The target was aspartate 1-decarboxylase: MIRTMMNAKIHRARVTESNLNYVGSITIDSDILEAVDILPNEKVAIVNNNNGARFETYVIAGERGSGKICLNGAASRLVEVGDVVIIMTYAQLNEEEIKNHAPKVAVMNEDNVIIEMIHEKENTIVL

The starting binder was a nanobody, numbered sequentially along its chain: EVQLVESGGGVVQPGRSLRLSCAASGFPLQWITMHWVRQAPGKGLEWIGNIYSTGDIEYNPSLKSLVTISRDDSTNTLYLQMNSLRAEDTAIYYCARRRMGGKNYKNPSPDSFSWGKGTLVTVSS

All structures and binding effects reported here were predicted by computation rather than measured.

## Mutant 1: M100T and G101N

In the binder's CDR3, M100T replaced a methionine lying against target Thr16, Asp111 and Asn112, and G101N a glycine that grazed Ser66. With both in place, predicted affinity was far lower. No reliable pose emerged, so neither substitution could be singled out.

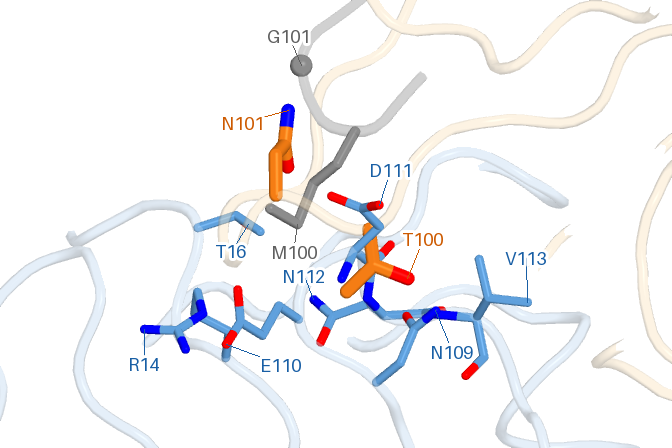
M100T and G101N overlaid on the earlier pose near target Thr16, Asp111 and Asn112, with old side chains gray, new ones orange and target residues blue. Dashes in these pictures mark polar contacts in a single prediction; the description keeps to bonds found in a majority of the models.

## Mutant 2: W31Y and T54R

W31Y replaced a CDR1 tryptophan resting on target Ala35, Ile114 and Met117, and T54R a CDR2 threonine that scarcely reached Glu34 and Arg64. On this prediction, the pair made binding much stronger, giving a new running best. Tyr31 still met Ala35 and Met117, while Arg54 formed a salt bridge with Glu34. A long, positive side chain plausibly suited this acidic helix, although neither substitution was tested alone.

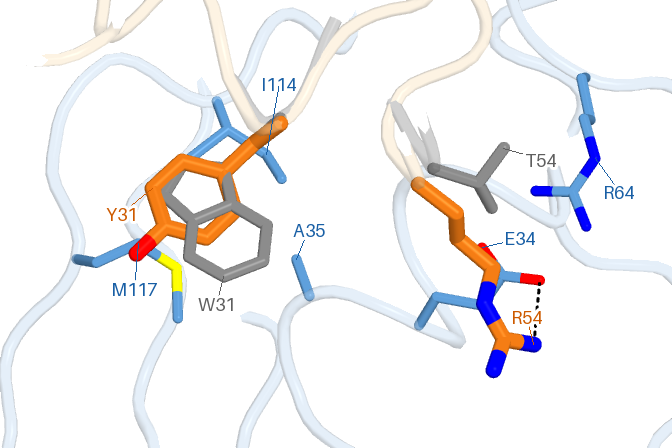
W31Y and T54R with target Glu34, Ala35, Arg64, Ile114 and Met117.

## Mutant 3: P28F

P28F replaced a CDR1 proline that contacted target Ile115. Predicted affinity stood above that of the running best, and the substitution was kept. Phe28 reached both Ile115 and Glu116, suggesting that its larger ring covered more of this strand.

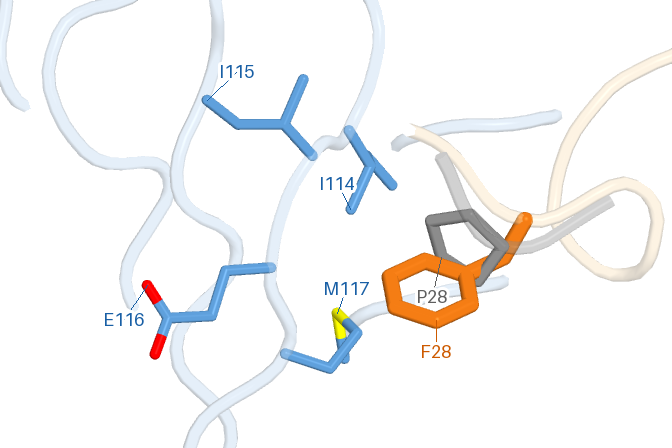
P28F beside target Ile115 and Glu116.

## Mutant 4: Y31N

Y31N removed a binder ring that by now touched target Ala35, Ile114 and Met117. Once it was introduced, computed affinity fell sharply. The complex could not be modelled with confidence; asparagine was probably too small and polar for this hydrophobic patch.

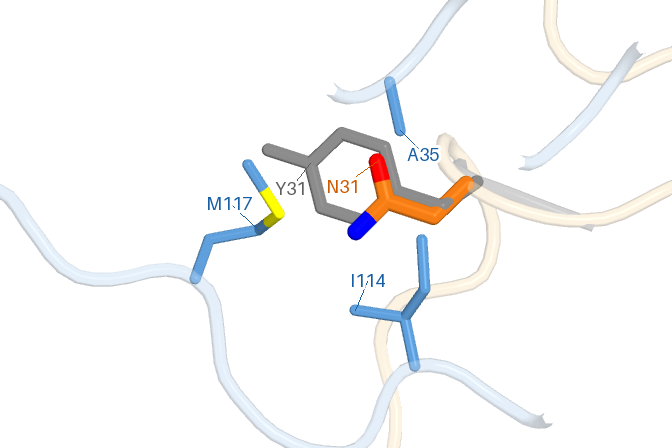
Y31N with target Ala35, Ile114 and Met117.

## Mutant 5: R54H and M100Y

R54H replaced the arginine paired with target Glu34, and M100Y the methionine against Thr16, Asp111 and Asn112. Together they were predicted to make binding much weaker. His54 hardly reached Glu34 or Arg64. Tyr100 lay against Thr16, Glu17 and Lys68, hydrogen bonding to Glu17 and, backbone to backbone, to Ser66, which binder Arg98 no longer contacted. The new bonds apparently failed to offset the lost salt bridge and packing.

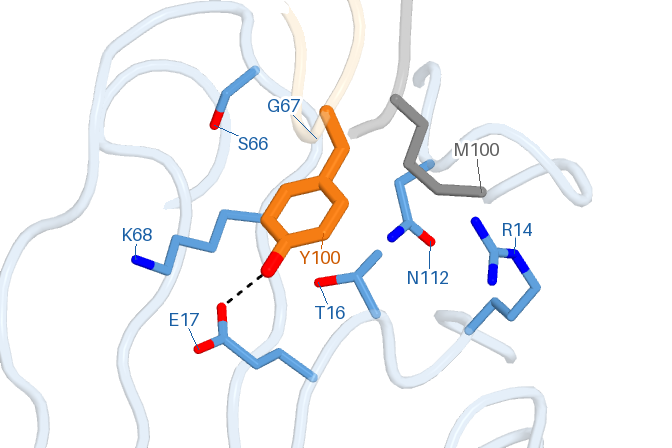
M100Y with target Thr16, Glu17, Ser66 and Lys68.

## Mutant 6: T33H

T33H replaced a CDR1 threonine that held target Asp31 through backbone and side-chain hydrogen bonds. Modelled affinity stood far below that of the running best. His33 only brushed Asp31, Arg64 and Gly65, although binder Ser53 gained packing against Asp31. The bulkier ring probably could not reproduce threonine's bonding geometry.

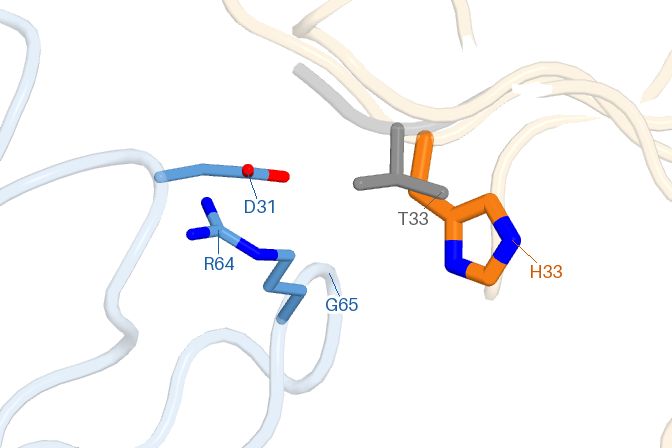
T33H with target Asp31, Arg64 and Gly65.

## Mutant 7: Y52Q

Y52Q replaced a CDR2 tyrosine resting against target Arg64. With glutamine there, predicted affinity was higher, and this mutant became the running best. Gln52 kept the contact and added a hydrogen bond to Arg64, while binder Ser53 gained one to target Glu34. A flexible amide seemed a better partner for the arginine.

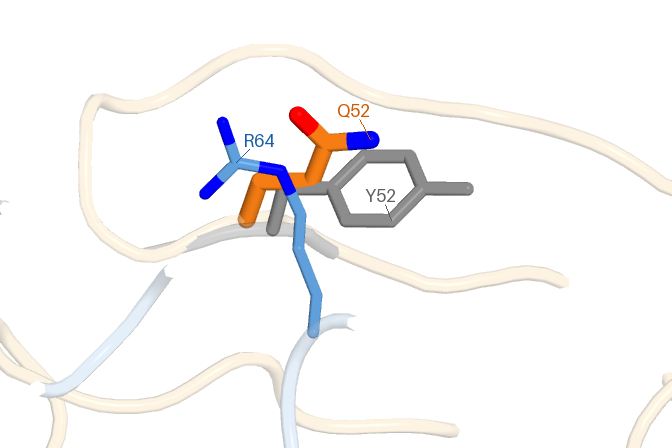
Y52Q beside target Arg64.

## Mutant 8: I32V and R54Q

I32V shortened a CDR1 residue in marginal contact with target Asp31, and R54Q neutralised the partner of Glu34. In the prediction, they made binding weaker. Val32 remained marginal, while binder Gln54 and Ser53 hydrogen bonded to target Arg64. Losing the Glu34 salt bridge was the likelier cause, though I32V may have contributed.

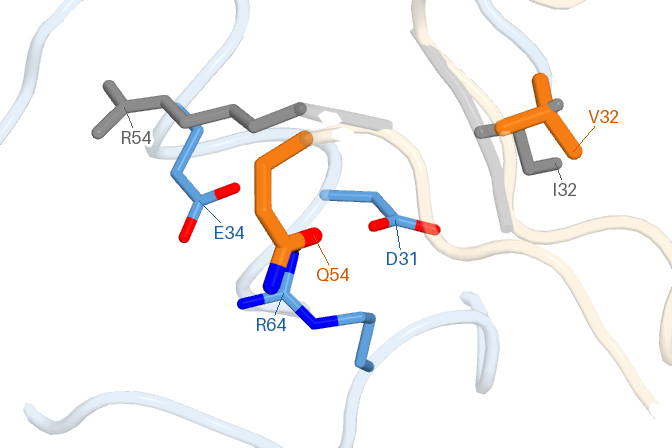
I32V and R54Q with target Asp31, Glu34 and Arg64.

## Mutant 9: F28S and R98S

F28S removed the ring on target Ile115 and Glu116. R98S removed a CDR3 arginine that formed a salt bridge with target Glu63, hydrogen bonded to the Arg64 backbone and lay along Gly65 and Ser66. Expected affinity ended far below that of the running best. No dependable pose was found; serine was presumably too short to replace these side chains.

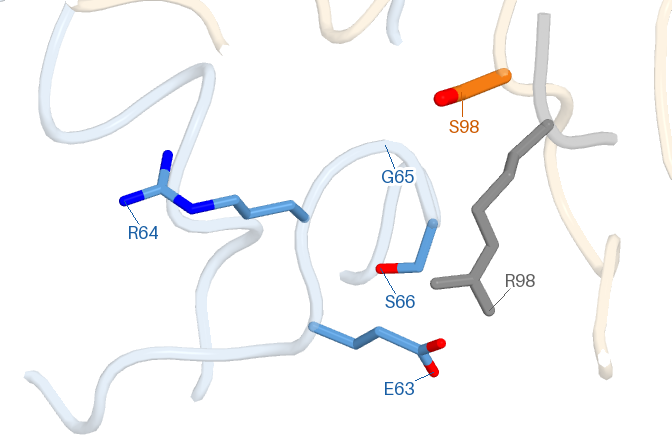
R98S beside target Glu63, Arg64, Gly65 and Ser66.

## Mutant 10: Q52E and S53V

Q52E replaced the glutamine hydrogen bonded to target Arg64, and S53V the serine bonded to Asp31 and Glu34. Once both were present, computed affinity was higher, and both were carried forward. Glu52 formed a salt bridge with Arg64, and Val53 settled against Asp31 and Glu34. Charge pairing, added packing or both may have outweighed the lost hydrogen bonds.

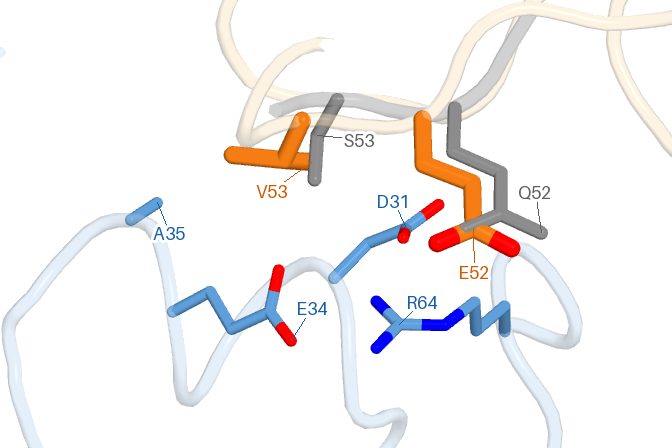
Q52E and S53V with target Asp31, Glu34 and Arg64.

## Mutant 11: T33H and V53Y

T33H again replaced the threonine bonded to target Asp31, while V53Y enlarged the residue against Asp31 and Glu34. On this prediction, binding became much weaker. The binder could not be placed reliably. T33H had been damaging alone, so the effect of Tyr53 remained unresolved.

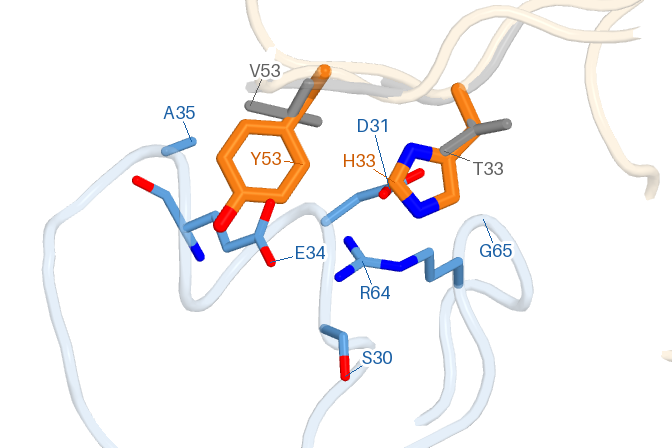
T33H and V53Y overlaid on the earlier pose near target Asp31, Glu34 and Arg64.

## Mutant 12: V53L and R98T

V53L lengthened the side chain against target Asp31 and Glu34, and R98T replaced the arginine spanning Glu63 to Ser66. Predicted affinity stood far beneath that of the running best. Leu53 additionally reached Ala35, but Thr98 retained only Gly65, and binder Phe28 lost target Glu116. The arginine's missing salt bridge and hydrogen bond offered the likeliest explanation, though leucine was not tested separately.

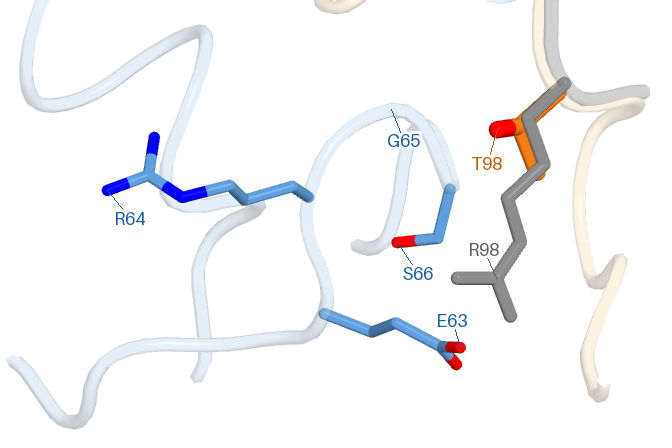
R98T with target Glu63, Arg64, Gly65 and Ser66.

## Mutant 13: L29I

L29I altered a CDR1 residue with no persistent target contact. With it in the sequence, modelled affinity was essentially unchanged, and Leu29 was retained. Ile29 likewise made no lasting contact, consistent with a conservative exchange outside the interface.

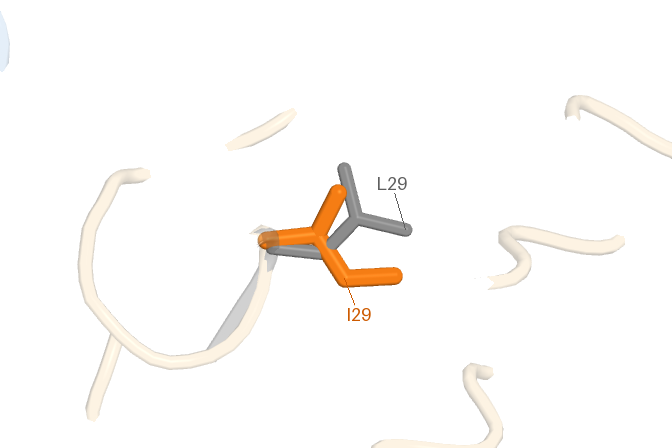
L29I, with no target residue near enough to draw.

## Mutant 14: F27Y and T33S

F27Y added a hydroxyl to the CDR1 ring on target Val113, and T33S removed a methyl from the partner of Asp31. The pair was computed to make binding weaker. Both positions kept their contacts, although binder Phe28 lost target Glu116. The loop may have shifted, but the contacts did not clearly explain the result.

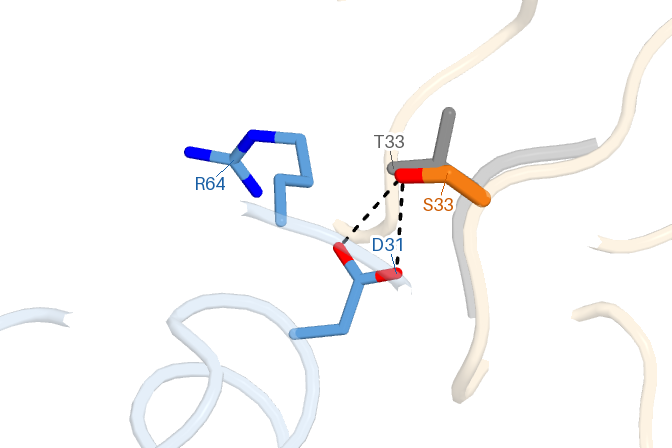
T33S with target Asp31 and Arg64.

## Mutant 15: I32Y

I32Y enlarged a binder residue that only skimmed target Asp31 and Gly65. Expected affinity lay far below that of the running best. No credible pose remained to explain this, but the ring may have disturbed CDR1 between Tyr31 and Thr33.

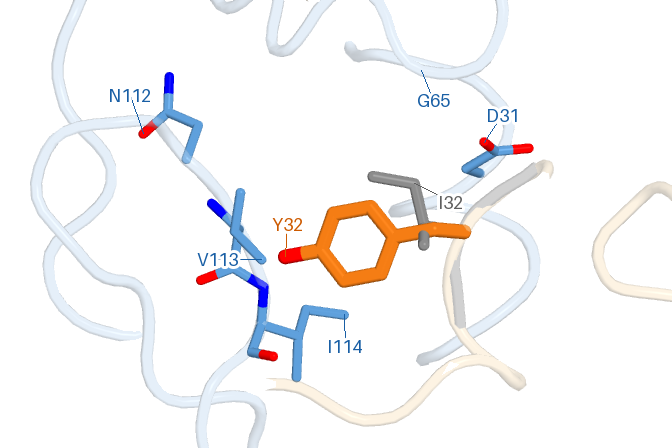
I32Y overlaid on the earlier pose near target Asp31, Gly65 and Val113.

## Mutant 16: I32R and T33E

I32R replaced the same lightly engaged isoleucine, and T33E the threonine bonded to target Asp31. With both introduced, predicted affinity was far lower. The pose was uncertain; crowding by Arg32 or repulsion between Glu33 and target Asp31 could have been responsible.

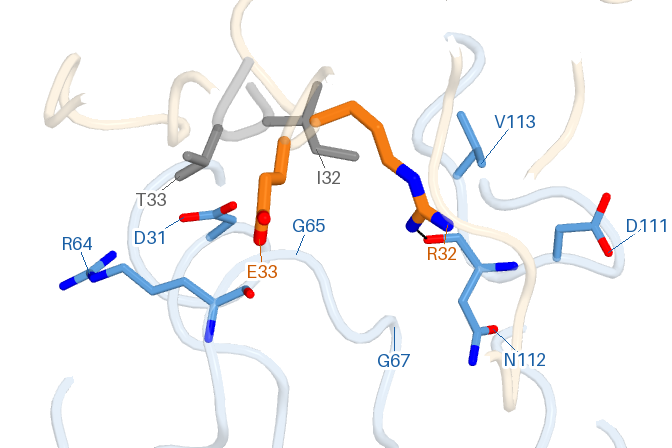
I32R and T33E with target Asp31, Arg64 and Gly65.

## The final design

The best design carried P28F, W31Y, Y52E, S53V and T54R, and its predicted binding far exceeded that of the starting nanobody: EVQLVESGGGVVQPGRSLRLSCAASGFFLQYITMHWVRQAPGKGLEWIGNIEVRGDIEYNPSLKSLVTISRDDSTNTLYLQMNSLRAEDTAIYYCARRRMGGKNYKNPSPDSFSWGKGTLVTVSS

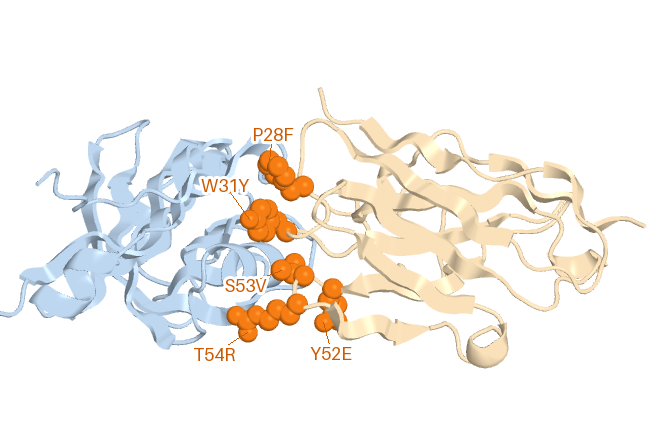
The final complex, with the target pale blue, the binder pale orange and side chains differing from the start as orange spheres.

In CDR1, the predictions favored aromatic side chains over a largely hydrophobic surface: Phe27 on target Val113, Phe28 on Ile115 and Glu116, and Tyr31 on Ala35, Ile114 and Met117. Beside them, they favored a compact Thr33 hydrogen bonded to target Asp31.

Elsewhere they favored complementary charges, with binder Glu52 facing target Arg64 and binder Arg98 facing Glu63. Binder Arg54 still lay against Glu34, although its salt bridge in the final model was with target Asp37. Nonpolar side chains completed the interface, Val53 against target Asp31 and Glu34, and Met100 against Thr16, Asp111 and Asn112.

Single substitutions argued against a small polar residue at binder position 31 and bulky rings at 32 or 33. Paired substitutions argued, less directly, against removing the arginine at 54 or 98, or replacing Met100.